Changes to a minibinder against a Trueperaceae BFN domain

The site on this BFN domain-containing protein from Trueperaceae posed a mixed chemical problem. It presented strand backbone available for hydrogen bonding, hydrophobic side chains beside acidic ones, and glycine-rich loops, all to be met by a binder of 76 residues. All structures and effects on binding described here were computed, and none was measured in a laboratory.

Target sequence: MIAASLEDIAVAGDGNQFLALLKTDAGSILPIFIDAFQAISISAGRSGDDPGRPMTHDLILSMIELFGAKIDRIEITDIVEGVYFAMLVIERQGVNFEIDARPSDALAVAVRSQAPILIAEHVVEQNALVDDYGGNAFEA

Starting binder: GLEKLVNRKVEEFAKEQDITVELERFEIHPLDDKGDFYIRYDFKIKSKRPYLIHTYSVMLAMVLAKAVKAYKEANQ

Co-folded model of the target and the binder:
């Protein structure tokens, strides 16, 4: 597992989706496609500003805390046919529980709880951005 | 081009919401070697209701996404 942080939220060039840009401790960037509502929640949790009402991911954390648990970490564990898989690792009374989650939901929870973000090595190695794509991408 | 369209749509939104918006960052980055790209952006917002600035940031991101989509459709 490689440690990472949420570097930025970007908009994809097709205008239909957003990207969560995860920066690994090695300096590479892993882009994960997310939709606009997911980008909204992640951005809100990242900024820490109180919008006056809890968002869904705020409510999820409140429920976890009410039941005496905390977020230990999130893991981006695999990619299969372009779909990323994530795990939310919750600790309660010294025991860890693993919950399957969409990467977007895991990230939204992680930014609110300041939980560590870990990425499987094979996911980074196979899917992180390369430094030079030639330059044709900028002439749209 | 695209940045000009985005700035125009942002100005329309700012007038409609009675806020001041600057597009402080607009960077086009390659996503692959096939011409796909992504845009890193940043908005600076001034409002009479500063508790809404995060909400306006989110709405502006959607304005940006819509402008990008319209540009792509117009240039197919």
């Amino acid at each position: 597992m490689i440690a990472a942080s949420l570097e930025d939220i970007a908009v994809a060039g097709d205008g239909n989706q957003f990207l969560a840009l995860l920066k690994t401790d090695a300096g590479s960037i892993l882009p994960i496609f997310i939709d606009a509502f997911q980008a909204i929640s992640i951005s809100a949790g990242r900024s820490g500003d109180d919008p006056g009402r809890p968002m869904t991911h705020d409510l999820i954390l409140s429920m976890i805390e009410l039941f005496g648990a905390k977020i230990d970490r999130i893991e981006i564990t695999d990619i299969v046919e372009g779909v990323y898989f994530a795990m939310l690792v919750i600790e309660r009374q010294g025991v860890n529980f693993e919950i399957d989650a969409r990467p977007s939901d895991a990230l939204a929870v992680a930014v609110r709880s300041q939980a560590p973000i870990l990425i499987a090595e094979h996911v980074v190695e196979q899917n992180a951005l390369v430094d030079d794509y030639g330059g044709n991408a900028f002439e749209a | 081009g695209l940045e000009k369209l985005v700035n125009r749509k942002v100005e329309e939104f700012a007038k409609e919401q009675d806020i001041t918006v600057e597009l402080e960052r607009f960077e086009i980055h390659p996503l692959d070697d096939k011409g796909d790209f992504y845009i890193r952006y940043d908005f600076k917002i001034k409002s009479k209701r500063p508790y809404l600035i995060h909400t306006y940031s989110v709405m502006l991101a959607m304005v940006l996404a819509k402008a990008v989509k319209a540009y792509k459709e117009a240039n197919q």

In the starting model, the binder's two strands and second helix formed most of the interface. Each trial changed the template, meaning the best design so far, and changes were carried forward only where stated. Position numbers in changes always refer to the binder.

Trial 1 changed I to Q at position 28 in the first strand and L to I at position 64 in the second helix. The old residues lay against target F138 and V11, respectively. Predicted binding was weaker. Binder Q28 had no stable partner, I64 only grazed target V11, and binder F37 lost its backbone hydrogen bond to target G13. Reduced hydrophobic contact at either position may have contributed.

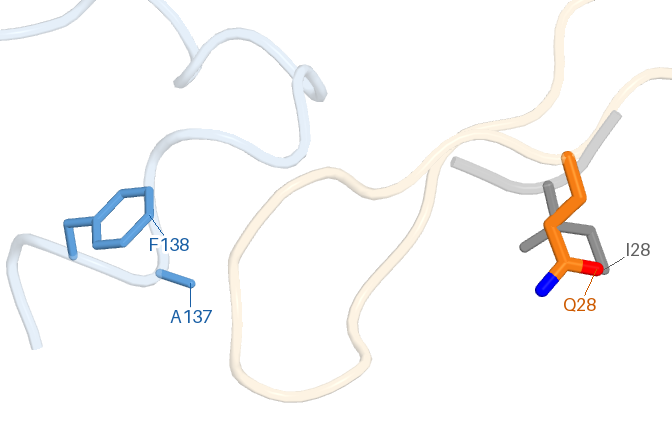
The I to Q change at position 28, with the old side chain in gray, the new one in orange, and target A137 and F138 in blue. The close-ups each come from a single predicted structure, whose polar contacts are dashed; the description keeps to bonds found in a majority of the models.

Trial 2 changed R to L at position 25, a first-strand residue salt-bridged to target D8, and D to I at position 32, a loop residue that brushed target Y133. The variant ranked far lower. Binder I32 reached target L129, but L25 made no lasting contact, suggesting that the new packing did not compensate for the lost charge pair.

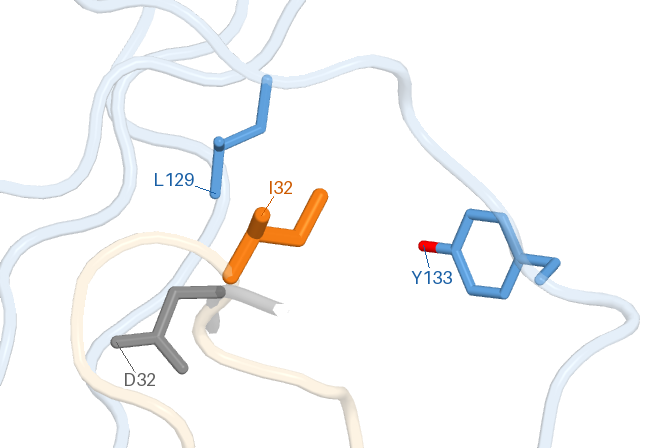
The D to I change at position 32, with target L129 and Y133.

Trial 3 changed Y to H at position 41 in the second strand and V to A at position 58 in the second helix. The tyrosine had contacted target A10 and F18, and the valine target I40. The ranking was essentially unchanged. Binder H41 only skimmed target I9 and V11, while A58 kept its partner. Gains elsewhere, including binder M62 against target F18, may have offset the losses.

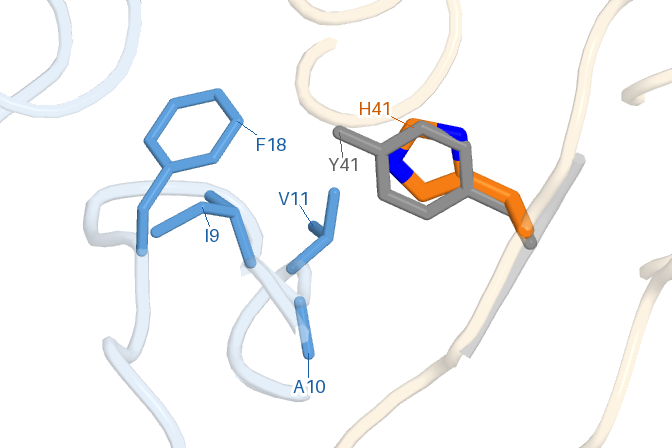
The Y to H change at position 41, with target I9, A10, V11 and F18.

Trial 4 altered the second helix: A to E at position 65, V to L at position 68 and Y to S at position 71. These had touched target F18, the G13 and G15 loop, and A140, respectively. The modelled interface deteriorated sharply. The binder sat differently, with E65 just reaching target V11 and G13 and the other two disengaged. A carboxylate facing hydrophobic surface was one plausible cause.

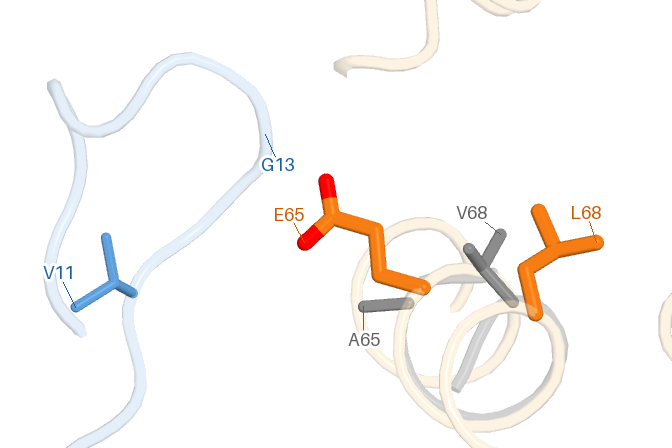
A to E at position 65 and V to L at position 68, with target V11 and G13 and the old binder overlaid on the new pose.

Trial 5 changed Q to K at position 17 in the first helix, and T to V at position 55 and K to L at position 72 in the second. Only K72 had a steady partner, target D14. Predicted binding was stronger, and this design became the template. The binder shifted: V55 met target I40, and binder E3, V6 and F26 gathered around target F138, while K17 and L72 made no stable contact. Replacing a hydroxyl with a methyl probably suited target I40, although that change was not tested alone.

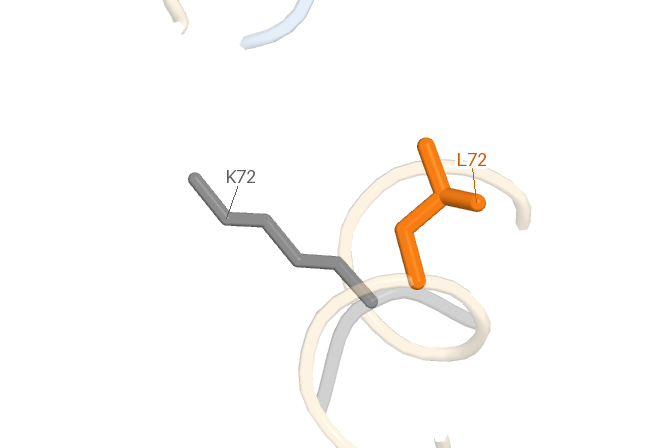
The K to L change at position 72, with the old binder overlaid on the new pose and no target residue near enough to draw.

Trial 6 changed N to H at position 7 in the first helix and M to L at position 59 in the second. Neither old residue contacted the target consistently. The pair was predicted to impair binding severely. The binder could no longer be placed reliably, a result the contacts did not explain.

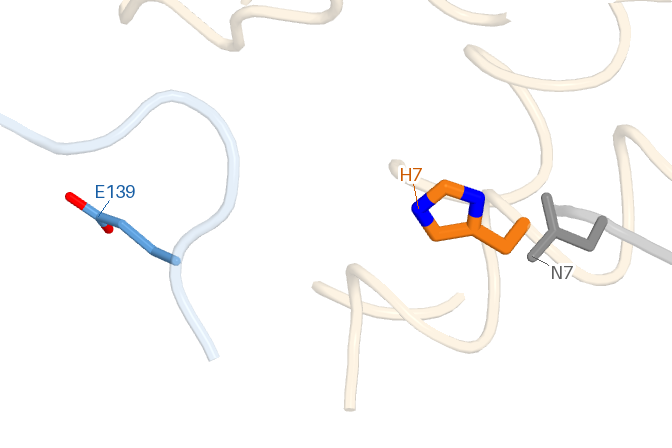
The N to H change at position 7, with target E139.

Trial 7 changed A to R at position 61 and K to Q at position 66, both in the second helix. The alanine had rested on target V11 and F18; the lysine had touched target G15 and hydrogen-bonded to N16. The design ranked lower. Binder R61 kept the same neighbours, Q66 bonded to the backbone of target G15, and binder R25 traded target D8 for E139. A long, charged side chain may have fitted the hydrophobic patch poorly.

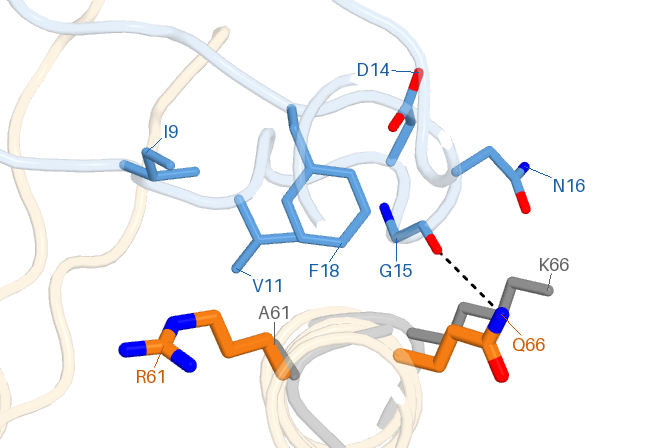
K to Q at position 66 and A to R at position 61, with target V11, G15, N16 and F18.

Trial 8 changed H to D at position 54 and V to M at position 58. These second-helix residues faced a target helix, the histidine contacting its S43, A44 and S47, and the valine its A36, A39 and I40, plus nearby F18. Predicted binding stayed about level. Binder D54 kept only a marginal contact with target A44, while M58 covered target F18, A39 and I40. Flexible methionine apparently fitted this nonpolar surface.

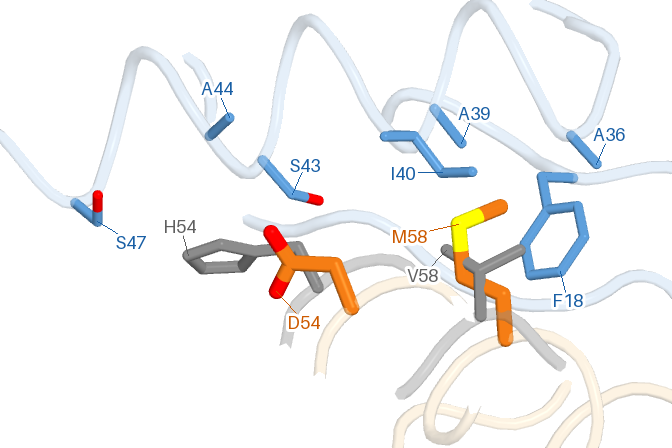
V to M at position 58 and H to D at position 54, with target F18, A39, I40, A44 and S47.

Trial 9 changed H to T at position 54, A to E at position 61 and K to S at position 69. The histidine had hydrogen-bonded to target S47, the alanine had met target V11 and F18, and the lysine had brushed target G13 and D14. Predicted binding was much weaker, and no reliable arrangement emerged. Charge at position 61 was again a suspect, though the other changes could not be excluded.

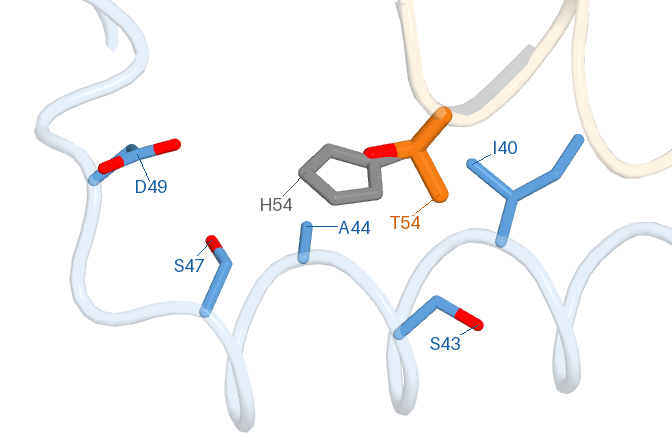
The H to T change at position 54, overlaid on the template's pose, with target S43, A44, S47 and D49.

Trial 10 changed E to W at position 3, which touched target F138 from the first helix, and H to Y at position 29, a first-strand residue that hydrogen-bonded to target D132 and contacted G135. The ranking hardly moved. Binder W3 stayed on target F138, and Y29 lay along target Y133 to G135, perhaps exchanging a hydrogen bond for packing of similar value.

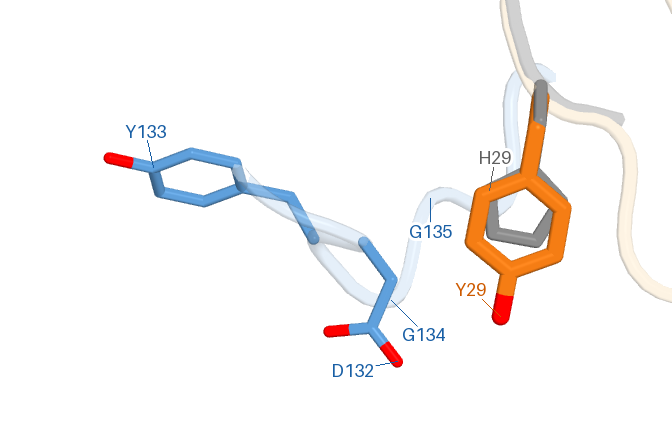
The H to Y change at position 29, with target D132, Y133, G134 and G135.

Trial 11 changed M to L at position 59 and V to T at position 63, second-helix sites without a regular target partner. The modelled interface improved, and the variant became the template. Neither new residue engaged the target, but binder Y38 gained contact with target L129, so the effect may have been indirect. Leucine 59 was evidently acceptable here, which cast suspicion on binder H7 in trial 6.

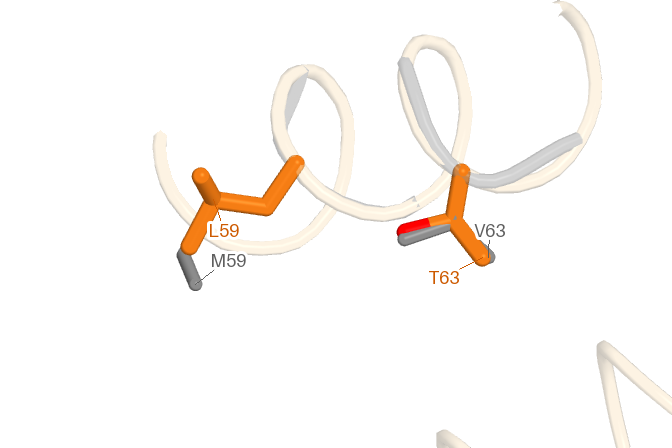
M to L at position 59 and V to T at position 63, with no target residue near enough to draw.

Trial 12 changed R to E at position 25, A to S at position 61 and K to F at position 69. The arginine had paired with target D8, the alanine had lain on target V11 and F18, and the lysine had grazed target G13 and D14. The variant ranked far lower and had no dependable placement. Repulsion between binder E25 and target D8 was a likely contributor, consistent with the loss of this arginine in trial 2.

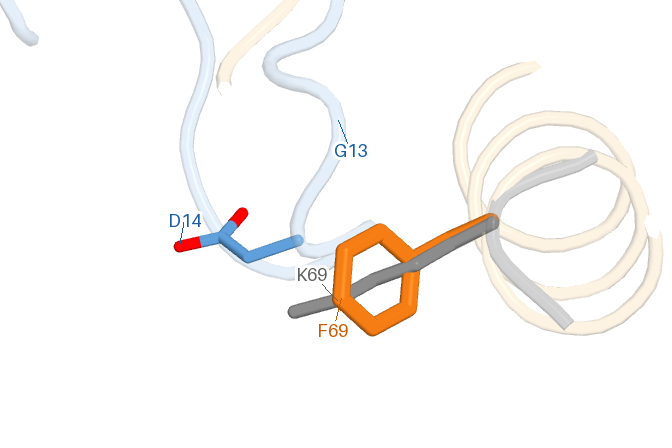
The K to F change at position 69, overlaid on the template's pose, with target G13 and D14.

Trial 13 changed F to L at position 37 and I to V at position 39. These second-strand residues had contacted target G13 and V11, respectively, through both packing and backbone hydrogen bonds. The changes were predicted to impair binding greatly, leaving the binder's location uncertain. Both replacements were hydrophobic but smaller, so side-chain bulk may have supported the strand pairing or the binder's own fold.

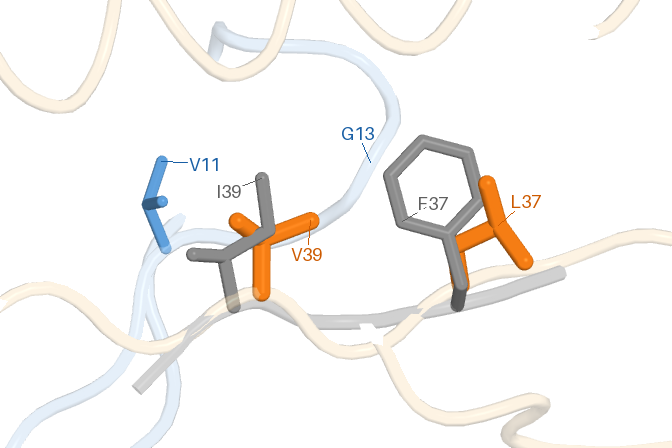
F to L at position 37 and I to V at position 39, overlaid on the template's pose, with target V11 and G13.

Trial 14 changed L to F at position 2, Y to F at position 38 and R to Y at position 40. The first-helix leucine had skimmed target F138. On the second strand, the tyrosine had covered target A10, L19, L21 and L129, and the arginine had formed salt bridges with target E7 and D8. The modelled interface deteriorated severely, and no well-defined complex remained. Losing those salt bridges was a plausible but unisolated cause.

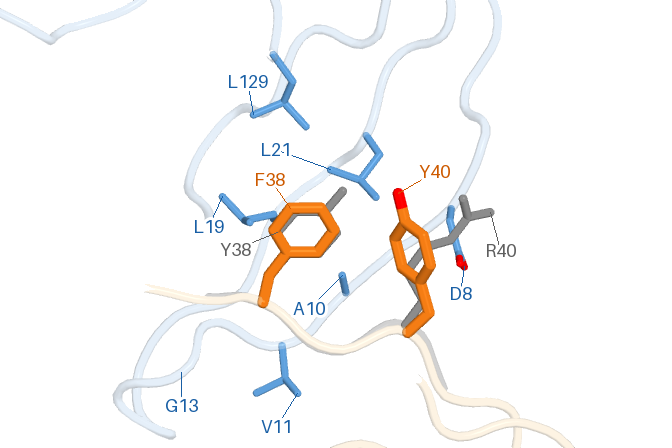
Y to F at position 38 and R to Y at position 40, overlaid on the template's pose, with target D8, A10, L19, L21 and L129.

Trial 15 changed K to N at position 66 and K to A at position 69. The first lysine had engaged target G15 and N16, and the second had lightly touched target G13 and D14. Predicted binding was about the same. Both replacements only brushed this target loop, suggesting that the hydrogen bond to its N16 contributed little.

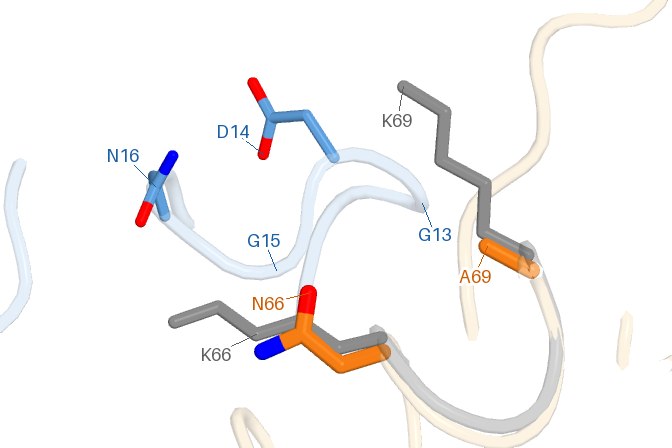
K to N at position 66 and K to A at position 69, with target G13, D14, G15 and N16.

Trial 16 changed I to P at position 39, R to H at position 40 and Y to R at position 41. In order, these had paired with the backbone of target V11, bridged to target E7 and D8, and contacted target A10, V11 and F18. The design ranked far lower and could not be positioned with confidence. Proline lacks a backbone amide hydrogen and histidine is mostly neutral, so both strand pairing and charge pairing probably suffered.

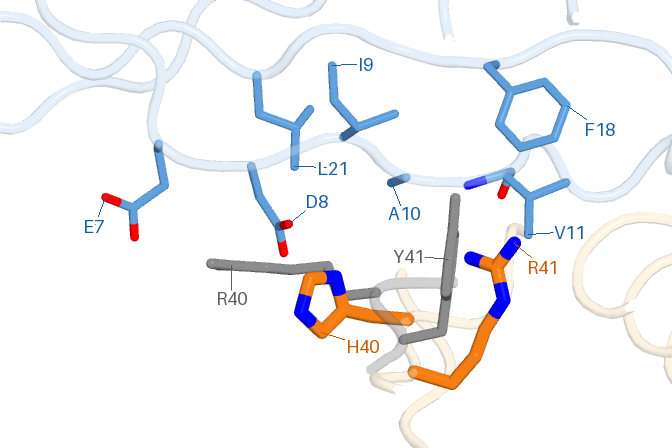
R to H at position 40 and Y to R at position 41, overlaid on the template's pose, with target E7, D8, A10, V11 and F18.

Trial 17 changed Y to R at position 41, H to N at position 54 and L to M at position 59. The tyrosine had rested on target A10, V11 and F18, the histidine had hydrogen-bonded to target S47 and D49, and the leucine had no steady partner. Predicted binding was far weaker. The binder shifted, its R41 only grazed target I9 and F18, and its N54 lacked the hydrogen bonds. Binder I28 also lost its backbone pairing with target N136. Several small losses may have compounded.

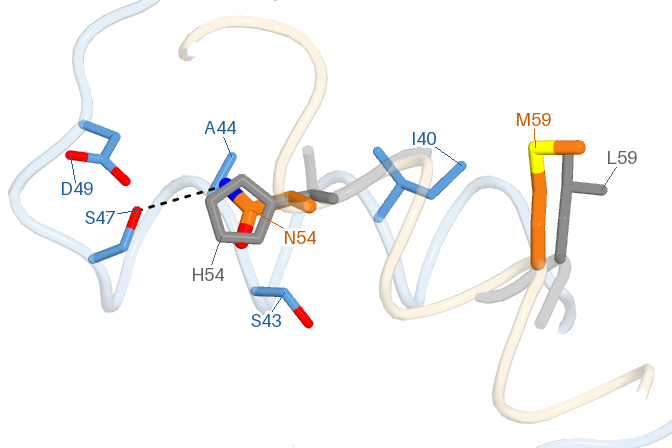
H to N at position 54 and L to M at position 59, with target S43, A44, S47 and D49.

Trial 18 changed E to Y at position 3, Y to I at position 38 and M to S at position 62. The glutamate had touched target F138, the tyrosine the target patch around L19, and the second-helix methionine target G15, N16 and F18. The variant ranked lower. Binder Y3 added target A140, I38 exchanged target L129 for Y133, and S62 made only a hydrogen bond to the backbone of target G15. Lost packing on target F18 or L129 may have outweighed the gains.

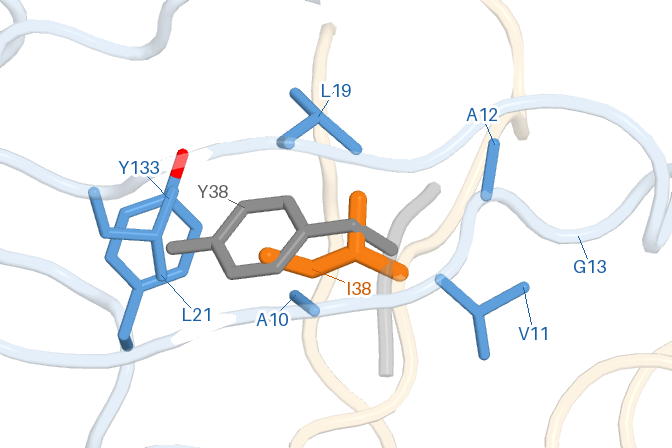
The Y to I change at position 38, with target A10, L19, L21 and Y133.

Trial 19 changed D to N at position 32, Y to R at position 41 and K to R at position 69. The aspartate had brushed target Y133, the tyrosine had lain on target A10, V11 and F18, and the lysine had skimmed target G13 and D14. The ranking was roughly unchanged. Binder N32 still brushed its neighbour, R41 hydrogen-bonded to the backbone of target I9, and R69 settled against target D14. Arginine at position 41 alone was therefore unlikely to explain trials 16 and 17.

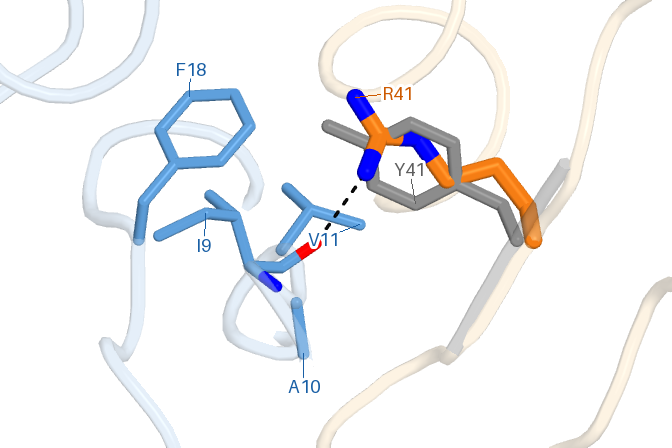
The Y to R change at position 41, with target I9, A10, V11 and F18.

The best design overall came from trial 11. It ranked far higher than the start, and its interface was predicted with confidence. It carried Q to K at position 17, T to V at position 55, M to L at position 59, V to T at position 63 and K to L at position 72.

Final binder: GLEKLVNRKVEEFAKEKDITVELERFEIHPLDDKGDFYIRYDFKIKSKRPYLIHVYSVLLAMTLAKAVKAYLEANQ

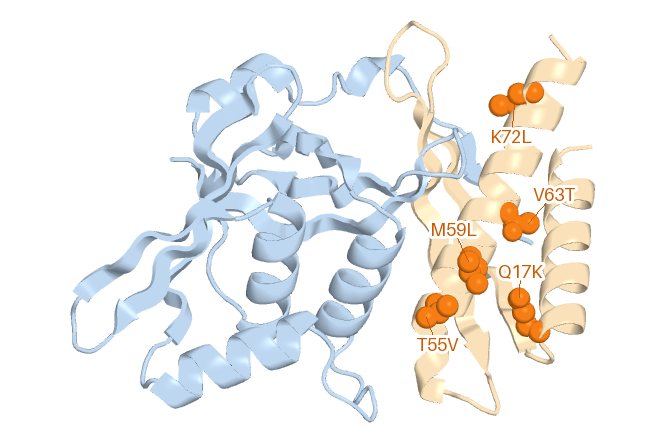
The final complex, with the target in pale blue, the binder in pale orange, and side chains that differ from the start as orange spheres.

The predictions favored a binder that paired its backbone with the target along two strands: binder F37 and I39 with target G13 and V11, and binder F26 and I28 with target F138 and N136. The preferred side chains were bulky and hydrophobic at positions 37 and 39, tyrosine at 38 over the target's leucines, and arginine at 25 and 40 facing the acidic patch of target E7 and D8. On the second helix, they favored nonpolar residues at 55, 58 and 62 against target I40 and F18, and small alanines at 61 and 65 beside target V11.

Binder positions 3, 29, 41, 54, 58, 66 and 69 each accepted a substitute in at least one combination. The features to avoid, as modelled, were loss of either arginine, smaller residues or proline in the paired second strand, and charge at 61 or 65. Because every trial combined changes, these preferences for individual positions remained inferences.